The target is peptide deformylase from the Patescibacteria group, an enzyme that removes the formyl group from newly made proteins. Its binding site is a cleft formed by helices, strands and loops, with the target's C-terminal tail alongside.

Target sequence, possibly a single domain: MAKNLTLVIDPDPRLRQHSNMVPLAVITDPKTQEFIDSMYKTMKSNNGVGLAAVQVGRLDKIIIVDTQDGPLALINAVIKKRSLFKEEGEEGCLSIPGVFGLVKRSKSVTVAAHDRTGQPTTFTAKGFFARVIQHEIDHTNGILFTDKTKKIISGETNYR

Starting design, a 64-residue minibinder: MYMFNIVYLKALIEKILREFGHLSDDEQIAILIERVRERTPKLDPFDIRRLRDIYFNIKREFLQ

This is the structural model for those sequences.
Amino acid sequence: MAKNLTLVIDPDPRLRQHSNMVPLAVITDPKTQEFIDSMYKTMKSNNGVGLAAVQVGRLDKIIIVDTQDGPLALINAVIKKRSLFKEEGEEGCLSIPGVFGLVKRSKSVTVAAHDRTGQPTTFTAKGFFARVIQHEIDHTNGILFTDKTKKIISGETNYR
Amino acid sequence: MYMFNIVYLKALIEKILREFGHLSDDEQIAILIERVRERTPKLDPFDIRRLRDIYFNIKREFLQ
């Protein structure tokens, strides 16, 4: 049964660790599927649009991204290609409460991953969707957006 | 990752709940959308759904 999971909050050292590849045979295990559902519930309850497993205490390469068609789970996701052009945008992290900052990200990325049914998937993400994916994949490499921000913004900043 | 500056959005929603709490949720959400559009004019339907979800999450916390 899906549960709200406890967020890991910076500077917890787990946020700086590299996440492990998920064995392909494990993806479809009922426990893995329940954990994915719990990640989605946790993300939505905390008003997020993306979440990485390390943010809820698991060092597994699993990210969840909110989409208009519902949650997208990406397992073992890697960026295969990045656009030349970047764009600056405001980012905040559920694991770094009250902190926002401007971060430059590639405008589009080509992603290779496995979906939650264990099938390989490759697609190109653009715009805000690409930004979320880059942010969440950074978590799986122990990278926080505050490592990449040029300007920290407090909670009274311009709403996007 | 957040889509919206949640510190700002929480303060705005709580203010709406205090000032317009006699109105329906749909009416209060319409006020929220109007205020967000003053700063971010390009809100697509998916953005609107997210704002609605955030409104209910914050309302639930506010009423506790």
């Amino acid at each position: 049964m899906a549960k709200n999971l406890t967020l890991v909050i910076d500077p917890d050292p787990r946020l700086r660790q590299h996440s492990n590849m998920v064995p392909l045979a494990v993806i479809t295990d009922p426990k893995t599927q329940e954990f994915i559902d719990s990640m989605y519930k946790t993300m939505k309850s905390n008003n997020g649009v993306g979440l990485a497993a390390v943010q809820v205490g698991r060092l597994d390469k699993i990210i969840i991204v909110d989409t208009q068609d519902g949650p997208l789970a990406l397992i073992n996701a890697v960026i295969k290609k990045r656009s030349l052009f970047k764009e600056e945008g405001e980012e905040g992290c559920l694991s770094i409460p009250g902190v926002f900052g401007l971060v430059k990200r590639s405008k589009s990325v080509t992603v290779a991953a496995h979906d939650r049914t264990g099938q390989p998937t490759t697609f190109t993400a653009k715009g805000f969707f690409a930004r979320v994916i880059q942010h969440e994949i950074d978590h799986t490499n122990g990278i926080l957006f505050t490592d990449k921000t040029k300007k920290i913004i407090s909670g009274e900043t311009n709403y996007r | 990752m957040y889509m919206f500056n949640i510190v700002y959005l929480k303060a705005l929603i709580e203010k709406i709940l205090r000032e317009f709490g006699h109105l329906s949720d749909d009416e209060q959400i319409a006020i929220l959308i109007e205020r967000v559009r003053e700063r971010t004019p390009k809100l697509d339907p998916f953005d609107i759904r997210r704002l609605r979800d955030i409104y209910f999450n914050i309302k639930r916390e506010f009423l506790q």

All structures and outcomes here come from computer modelling, with no experiment behind them. Each round makes its replacements in the template, the best design so far, and is compared with it.

What happens when the binder takes M3P and Y8R?

Prediction: Computed binding goes up, and this design becomes the template. Met3, in the binder's N-terminal loop, touches target Val49 and Phe128; proline lies against Gly48 and Val49 instead, with a backbone hydrogen bond to target Arg160. In the first helix, Tyr8 only grazes target Gly155, whereas arginine forms a salt bridge with Glu90, meets Glu156 and Tyr159, and hydrogen-bonds to the Asn158 backbone. Both may help by engaging the target's tail, though their shares are unknown.

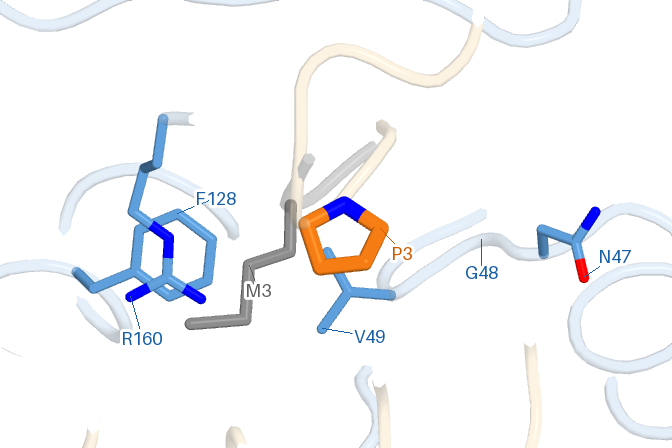
M3P near target Gly48, Val49 and Arg160, with the old side chain gray, the new one orange and target residues blue. Throughout, dashed lines are the polar contacts of just the one model drawn; a bond that most other predictions lack is treated as absent in the text.

How do M1R and D53S fare?

Prediction: Computed binding goes down sharply, so the template stays. Binder Met1 sits among target Glu91, Phe128, Arg131, Val132 and His135. Arginine keeps the backbone hydrogen bonds but loses Val132 and brings a positive charge close to Arg131, probably a poor match for this pocket. In the binder's third helix, Ser53 also gives up the salt bridge from Asp53 to target Lys44.

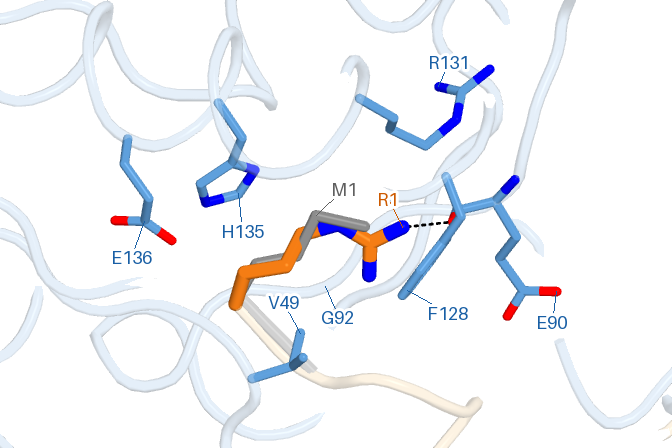
M1R among target Phe128, Arg131, His135 and Glu136.

What about P3R with D53E?

Prediction: Computed binding holds about level, and the template is kept. Binder Arg3 trades proline's contacts with target Gly48 and Arg160 for Phe128, while still touching Val49. Binder Glu53 preserves the salt bridge to target Lys44, suggesting that either acidic side chain can serve.

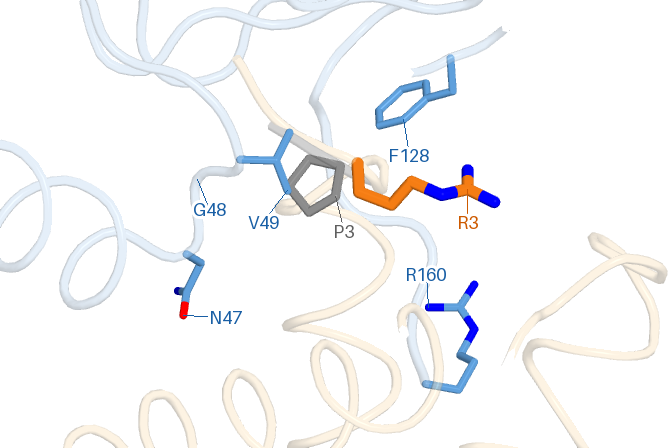
P3R beside target Gly48, Val49, Phe128 and Arg160.

Where do I6K and L12I lead?

Prediction: Computed binding goes down steeply, and the model cannot place the binder reliably. In the template's first helix, Ile6 rests against target Asn47 and Phe100, and Leu12 against Tyr159. A charge beside Phe100 could be costly, as could isoleucine's different branching, but there are no dependable new contacts to check.

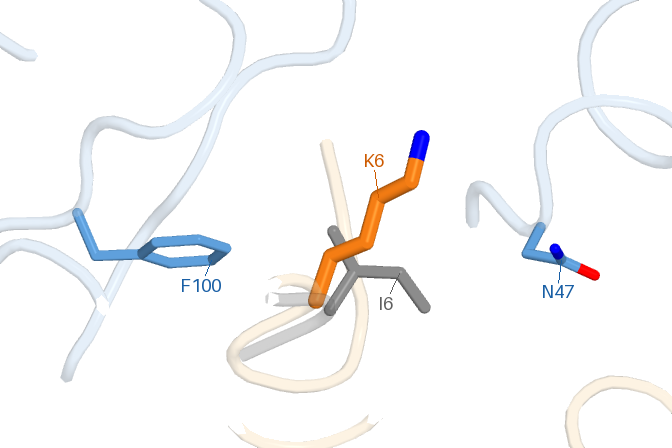
I6K with target Asn47 and Phe100.

What is the effect of Y2W and N5D?

Prediction: There is a large drop in computed binding. Binder Trp2 keeps tyrosine's contacts with target Asn47, Gly92, Cys93, Leu94 and Phe100, adding Pro97 and a hydrogen bond to the Asn46 backbone. Binder Asp5 still touches Phe100 but loses asparagine's hydrogen bonds to target Glu90 and the Tyr159 backbone. An acid near Glu90 is a plausible cause, though tryptophan's bulk is not ruled out.

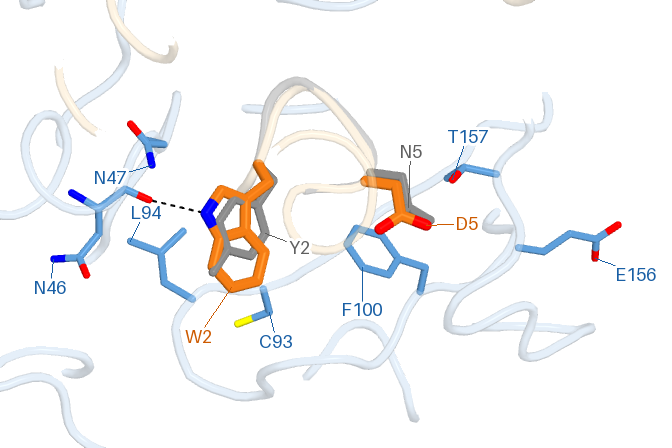
Y2W and N5D near target Asn46, Asn47, Leu94 and Phe100.

How does the binder respond to I6L and R8Q?

Prediction: Computed binding goes down. Binder Leu6 meets target Asn47 and Phe100 just as isoleucine does. Binder Gln8 touches only target Thr157, giving up arginine's salt bridge and its hold on Glu156, Asn158 and Tyr159. That loss seems the likelier cause, and new hydrogen bonds from binder Lys15 and Arg35 to the target Arg160 backbone do not make up the difference.

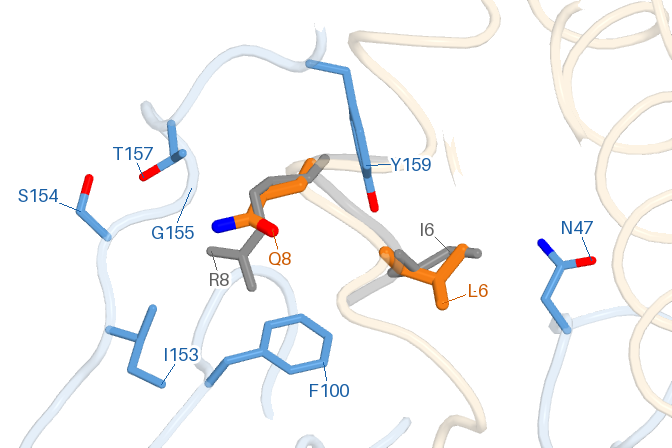
R8Q and I6L with target Asn47, Phe100, Thr157 and Tyr159.

What follows from P3V and V36Y?

Prediction: Computed binding goes down a long way. Binder Val3 retains target Val49 but loses Gly48 and Arg160. In the binder's second helix, Tyr36 touches target Tyr159, as valine does. Since Arg3 loses the same contacts without a net penalty, crowding by the larger tyrosine is possible, but the contacts do not settle it.

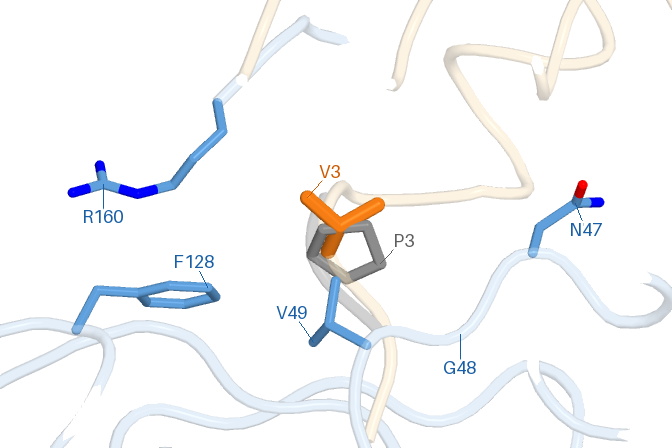
P3V near target Gly48, Val49 and Arg160.

What do R8M and R39P do together?

Prediction: Computed binding goes down. Binder Met8 reaches target Gly155 and Tyr159, but cannot reproduce arginine's salt bridge to Glu90 and lacks its hydrogen bond to Asn158. Binder Pro39 keeps the contact that Arg39 makes with target Tyr159, although proline may disturb the second helix.

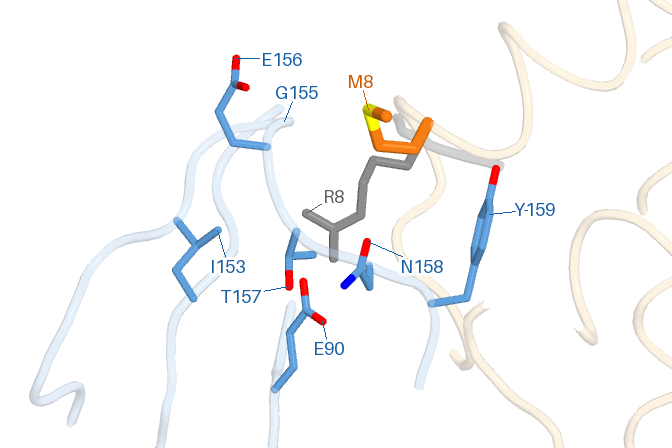
R8M with target Glu90, Gly155, Asn158 and Tyr159.

And L9N paired with K42E?

Prediction: Computed binding goes down heavily, leaving the binder's placement uncertain. In the template, Leu9 merely brushes target Tyr159, and the loop residue Lys42 has no lasting target contact. Such sparse contacts do not explain the result; perhaps a polar residue at position 9 unsettles the binder's own fold.

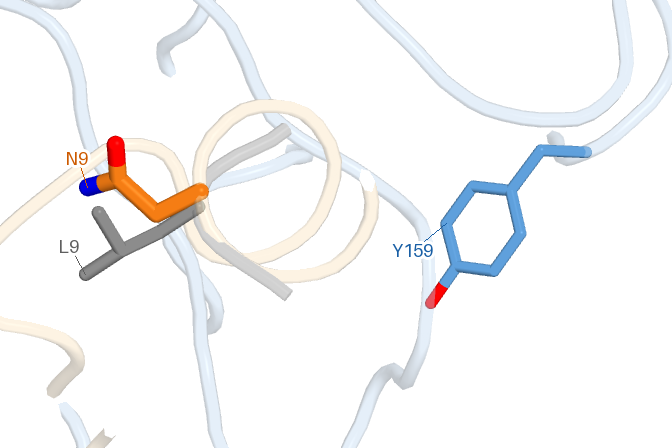
L9N beside target Tyr159.

How do R8N and I54M work out?

Prediction: The pair sends computed binding far down. Binder Asn8 touches target Gly155, Thr157 and Tyr159 and hydrogen-bonds to the Thr157 backbone, but this short, neutral side chain loses Glu90. In the third helix, Met54 meets target Asn47 as isoleucine does. Arginine's reach and charge may be missed, though the methionine could contribute too.

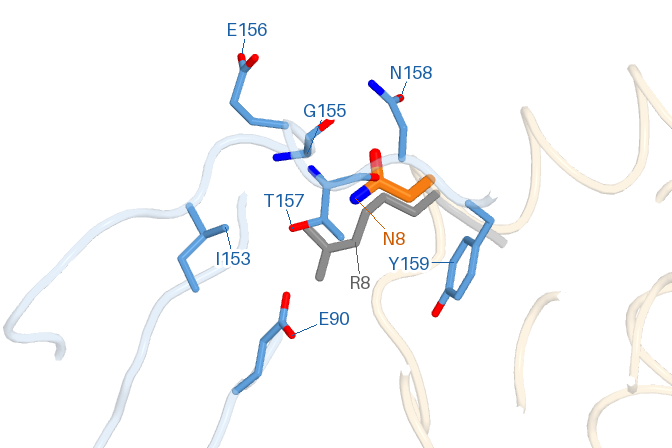
R8N with target Glu90, Gly155, Thr157 and Tyr159.

What comes of L12Y and I54L?

Prediction: Computed binding goes down sharply. Binder Tyr12 loses leucine's contact with target Tyr159. Leu54 still touches target Asn47, but binder Ile6 no longer does, and binder Asn57 loses its hydrogen bond to the target Lys44 backbone. These wider changes suggest that the altered side chain shapes shift how the helices sit.

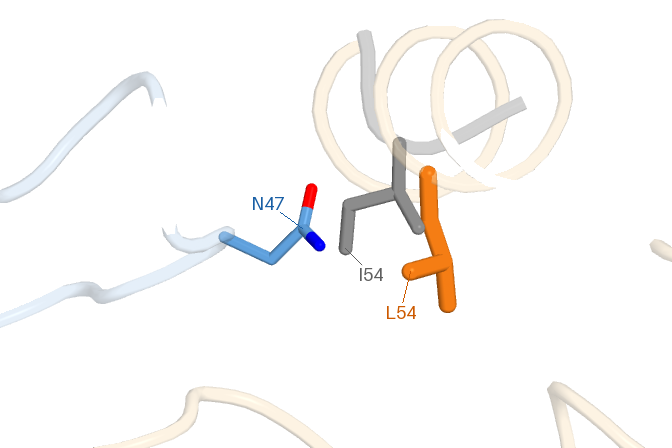
I54L beside target Asn47.

What if the binder carries N5L and V7I?

Prediction: Computed binding goes down by a wide margin. Binder Leu5 has no stable target contact, whereas asparagine hydrogen-bonds to Glu90 and the Tyr159 backbone and touches Phe100. Ile7 sits more firmly against target Phe100 than valine does, while binder Tyr2 loses target Asn47. Together with the Asp5 result, this points to a neutral hydrogen-bond donor at position 5.

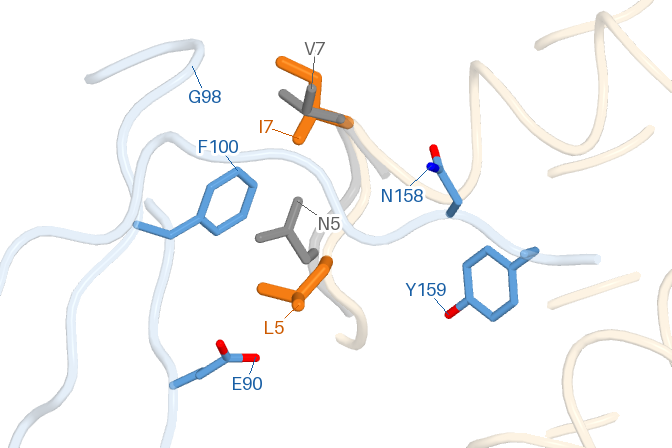
N5L and V7I near target Glu90, Gly98, Phe100 and Tyr159.

How do F4Y and R8E compare with the template?

Prediction: Computed binding goes down. Phe4, in the binder's N-terminal loop, lies against target Tyr159 and Arg160, but tyrosine only skims Phe100. Binder Glu8 loses all of arginine's contacts, plausibly repelled by target Glu90 and Glu156. Both replacements let go of the tail, so either could be responsible.

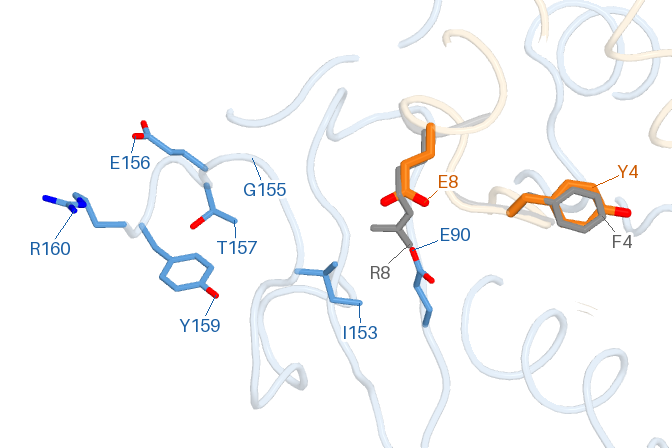
R8E and F4Y with target Glu90, Glu156, Tyr159 and Arg160.

What results from L9H and R39E?

Prediction: A steep fall in computed binding follows. Binder His9 and Glu39 both lose touch with target Tyr159, which Leu9 brushes and Arg39 leans against. A new salt bridge from binder Arg49 to target Asp66 is not enough to compensate. The tyrosine ring may prefer leucine's hydrocarbon and arginine's long, positive side chain as neighbors.

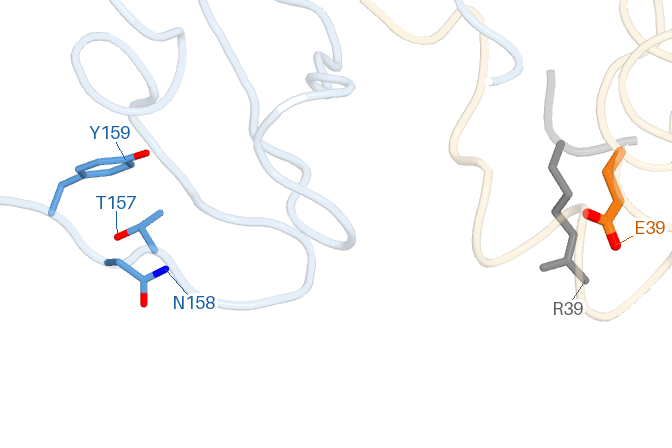
R39E near target Thr157, Asn158 and Tyr159.

What do V7N and N57I bring?

Prediction: Computed binding goes down greatly, and no trustworthy arrangement of the complex emerges. Template Val7 lightly touches target Gly98 and Phe100, while Asn57, in the third helix, hydrogen-bonds to target Asn47 and the Lys44 backbone. Isoleucine's side chain cannot make those bonds, a possible cause, though asparagine may also sit poorly at position 7.

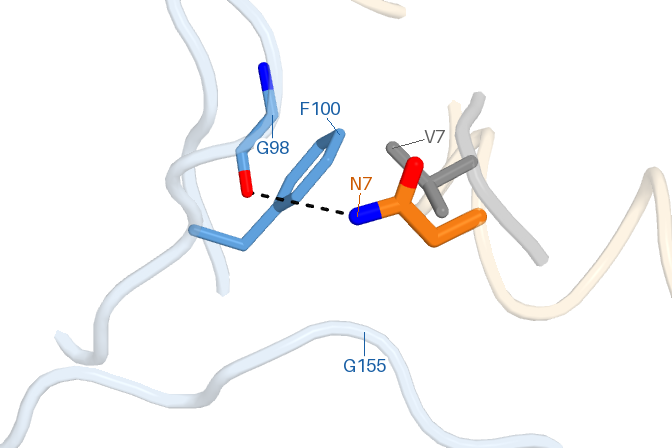
V7N with target Gly98, Phe100 and Gly155.

What about P3R with N57K?

Prediction: Computed binding goes down. Binder Arg3 again swaps target Gly48 and Arg160 for Phe128. Binder Lys57 keeps a hydrogen bond to target Asn47 but moves its other one from the Lys44 backbone to that of Ser45, and binder Asp53 loses its salt bridge to Lys44. Because P3R is tolerated alongside D53E, suspicion falls on the new positive charge near target Lys44.

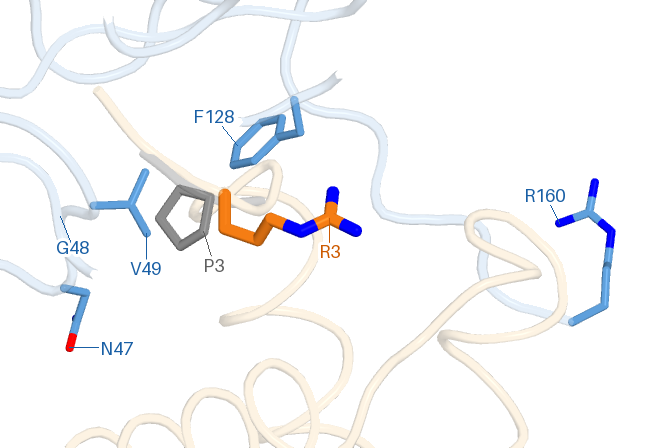
P3R with target Gly48, Val49, Phe128 and Arg160.

How do F46H and R50Q fare?

Prediction: Computed binding goes up, and both third-helix replacements enter the template. Binder His46 meets target Asp66, Thr67 and Gln68, as phenylalanine does, with a more polar ring. Binder Arg50 sits close to the like-charged target Arg160; glutamine removes that pairing and hydrogen-bonds to target Lys44 and Asp66. Binder Arg49 also gains a hydrogen bond to the target Gln68 backbone. Glutamine offers the clearer explanation, but neither replacement is tested alone.

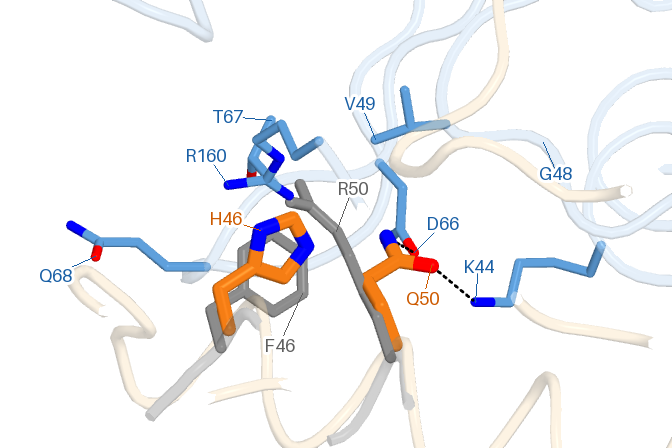
F46H and R50Q with target Lys44, Asp66, Thr67, Gln68 and Arg160.

This last design is the best overall. It carries M3P, Y8R, F46H and R50Q, has a confidently modelled interface, and its computed binding is far above that of the starting design.

Final sequence: MYPFNIVRLKALIEKILREFGHLSDDEQIAILIERVRERTPKLDPHDIRQLRDIYFNIKREFLQ

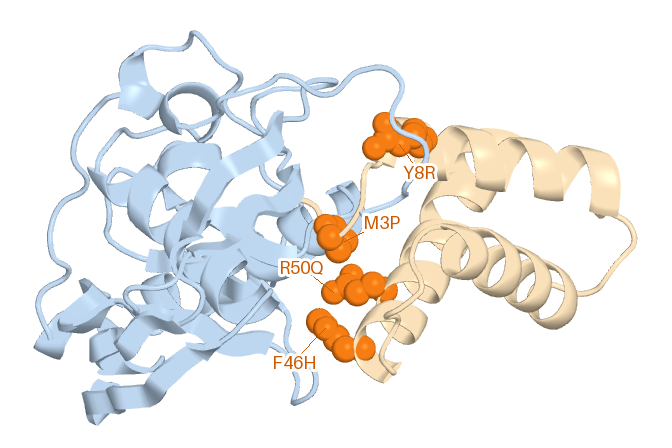
The whole final complex, with the target pale blue, the binder pale orange and side chains that differ from the start as orange spheres.

What does this target want from a binder?

Since replacements come in pairs, the preferences for single positions are inferences. The predictions favor an N-terminal loop hydrogen-bonded through its backbone to target Val49, Gly50, Gly92 and Glu136. Within that loop they favor nonpolar Met1 in the pocket, aromatic Tyr2, proline or possibly arginine at position 3, and a neutral Asn5 amide facing target Glu90. Hydrophobic binder Ile6 follows, against target Phe100.

Along the target's tail, they favor binder Phe4, Arg8, Leu12, Val36 and Arg39 around Tyr159. Arg8 still hydrogen-bonds to the tail in the final model, although its salt bridge to target Glu90 no longer appears. On the third helix, they favor His46 and Gln50 by target Asp66, an acid at position 53 for target Lys44, and Ile54 and Asn57 by target Asn47.

The predictions argue against positive charge at binder positions 1, 6, 50 and 57, acids at 5, 8 and 39, and polar residues at 9. They also urge caution with reshaping the hydrophobic side chains at 12, 36 and 54, even where the target contact survives.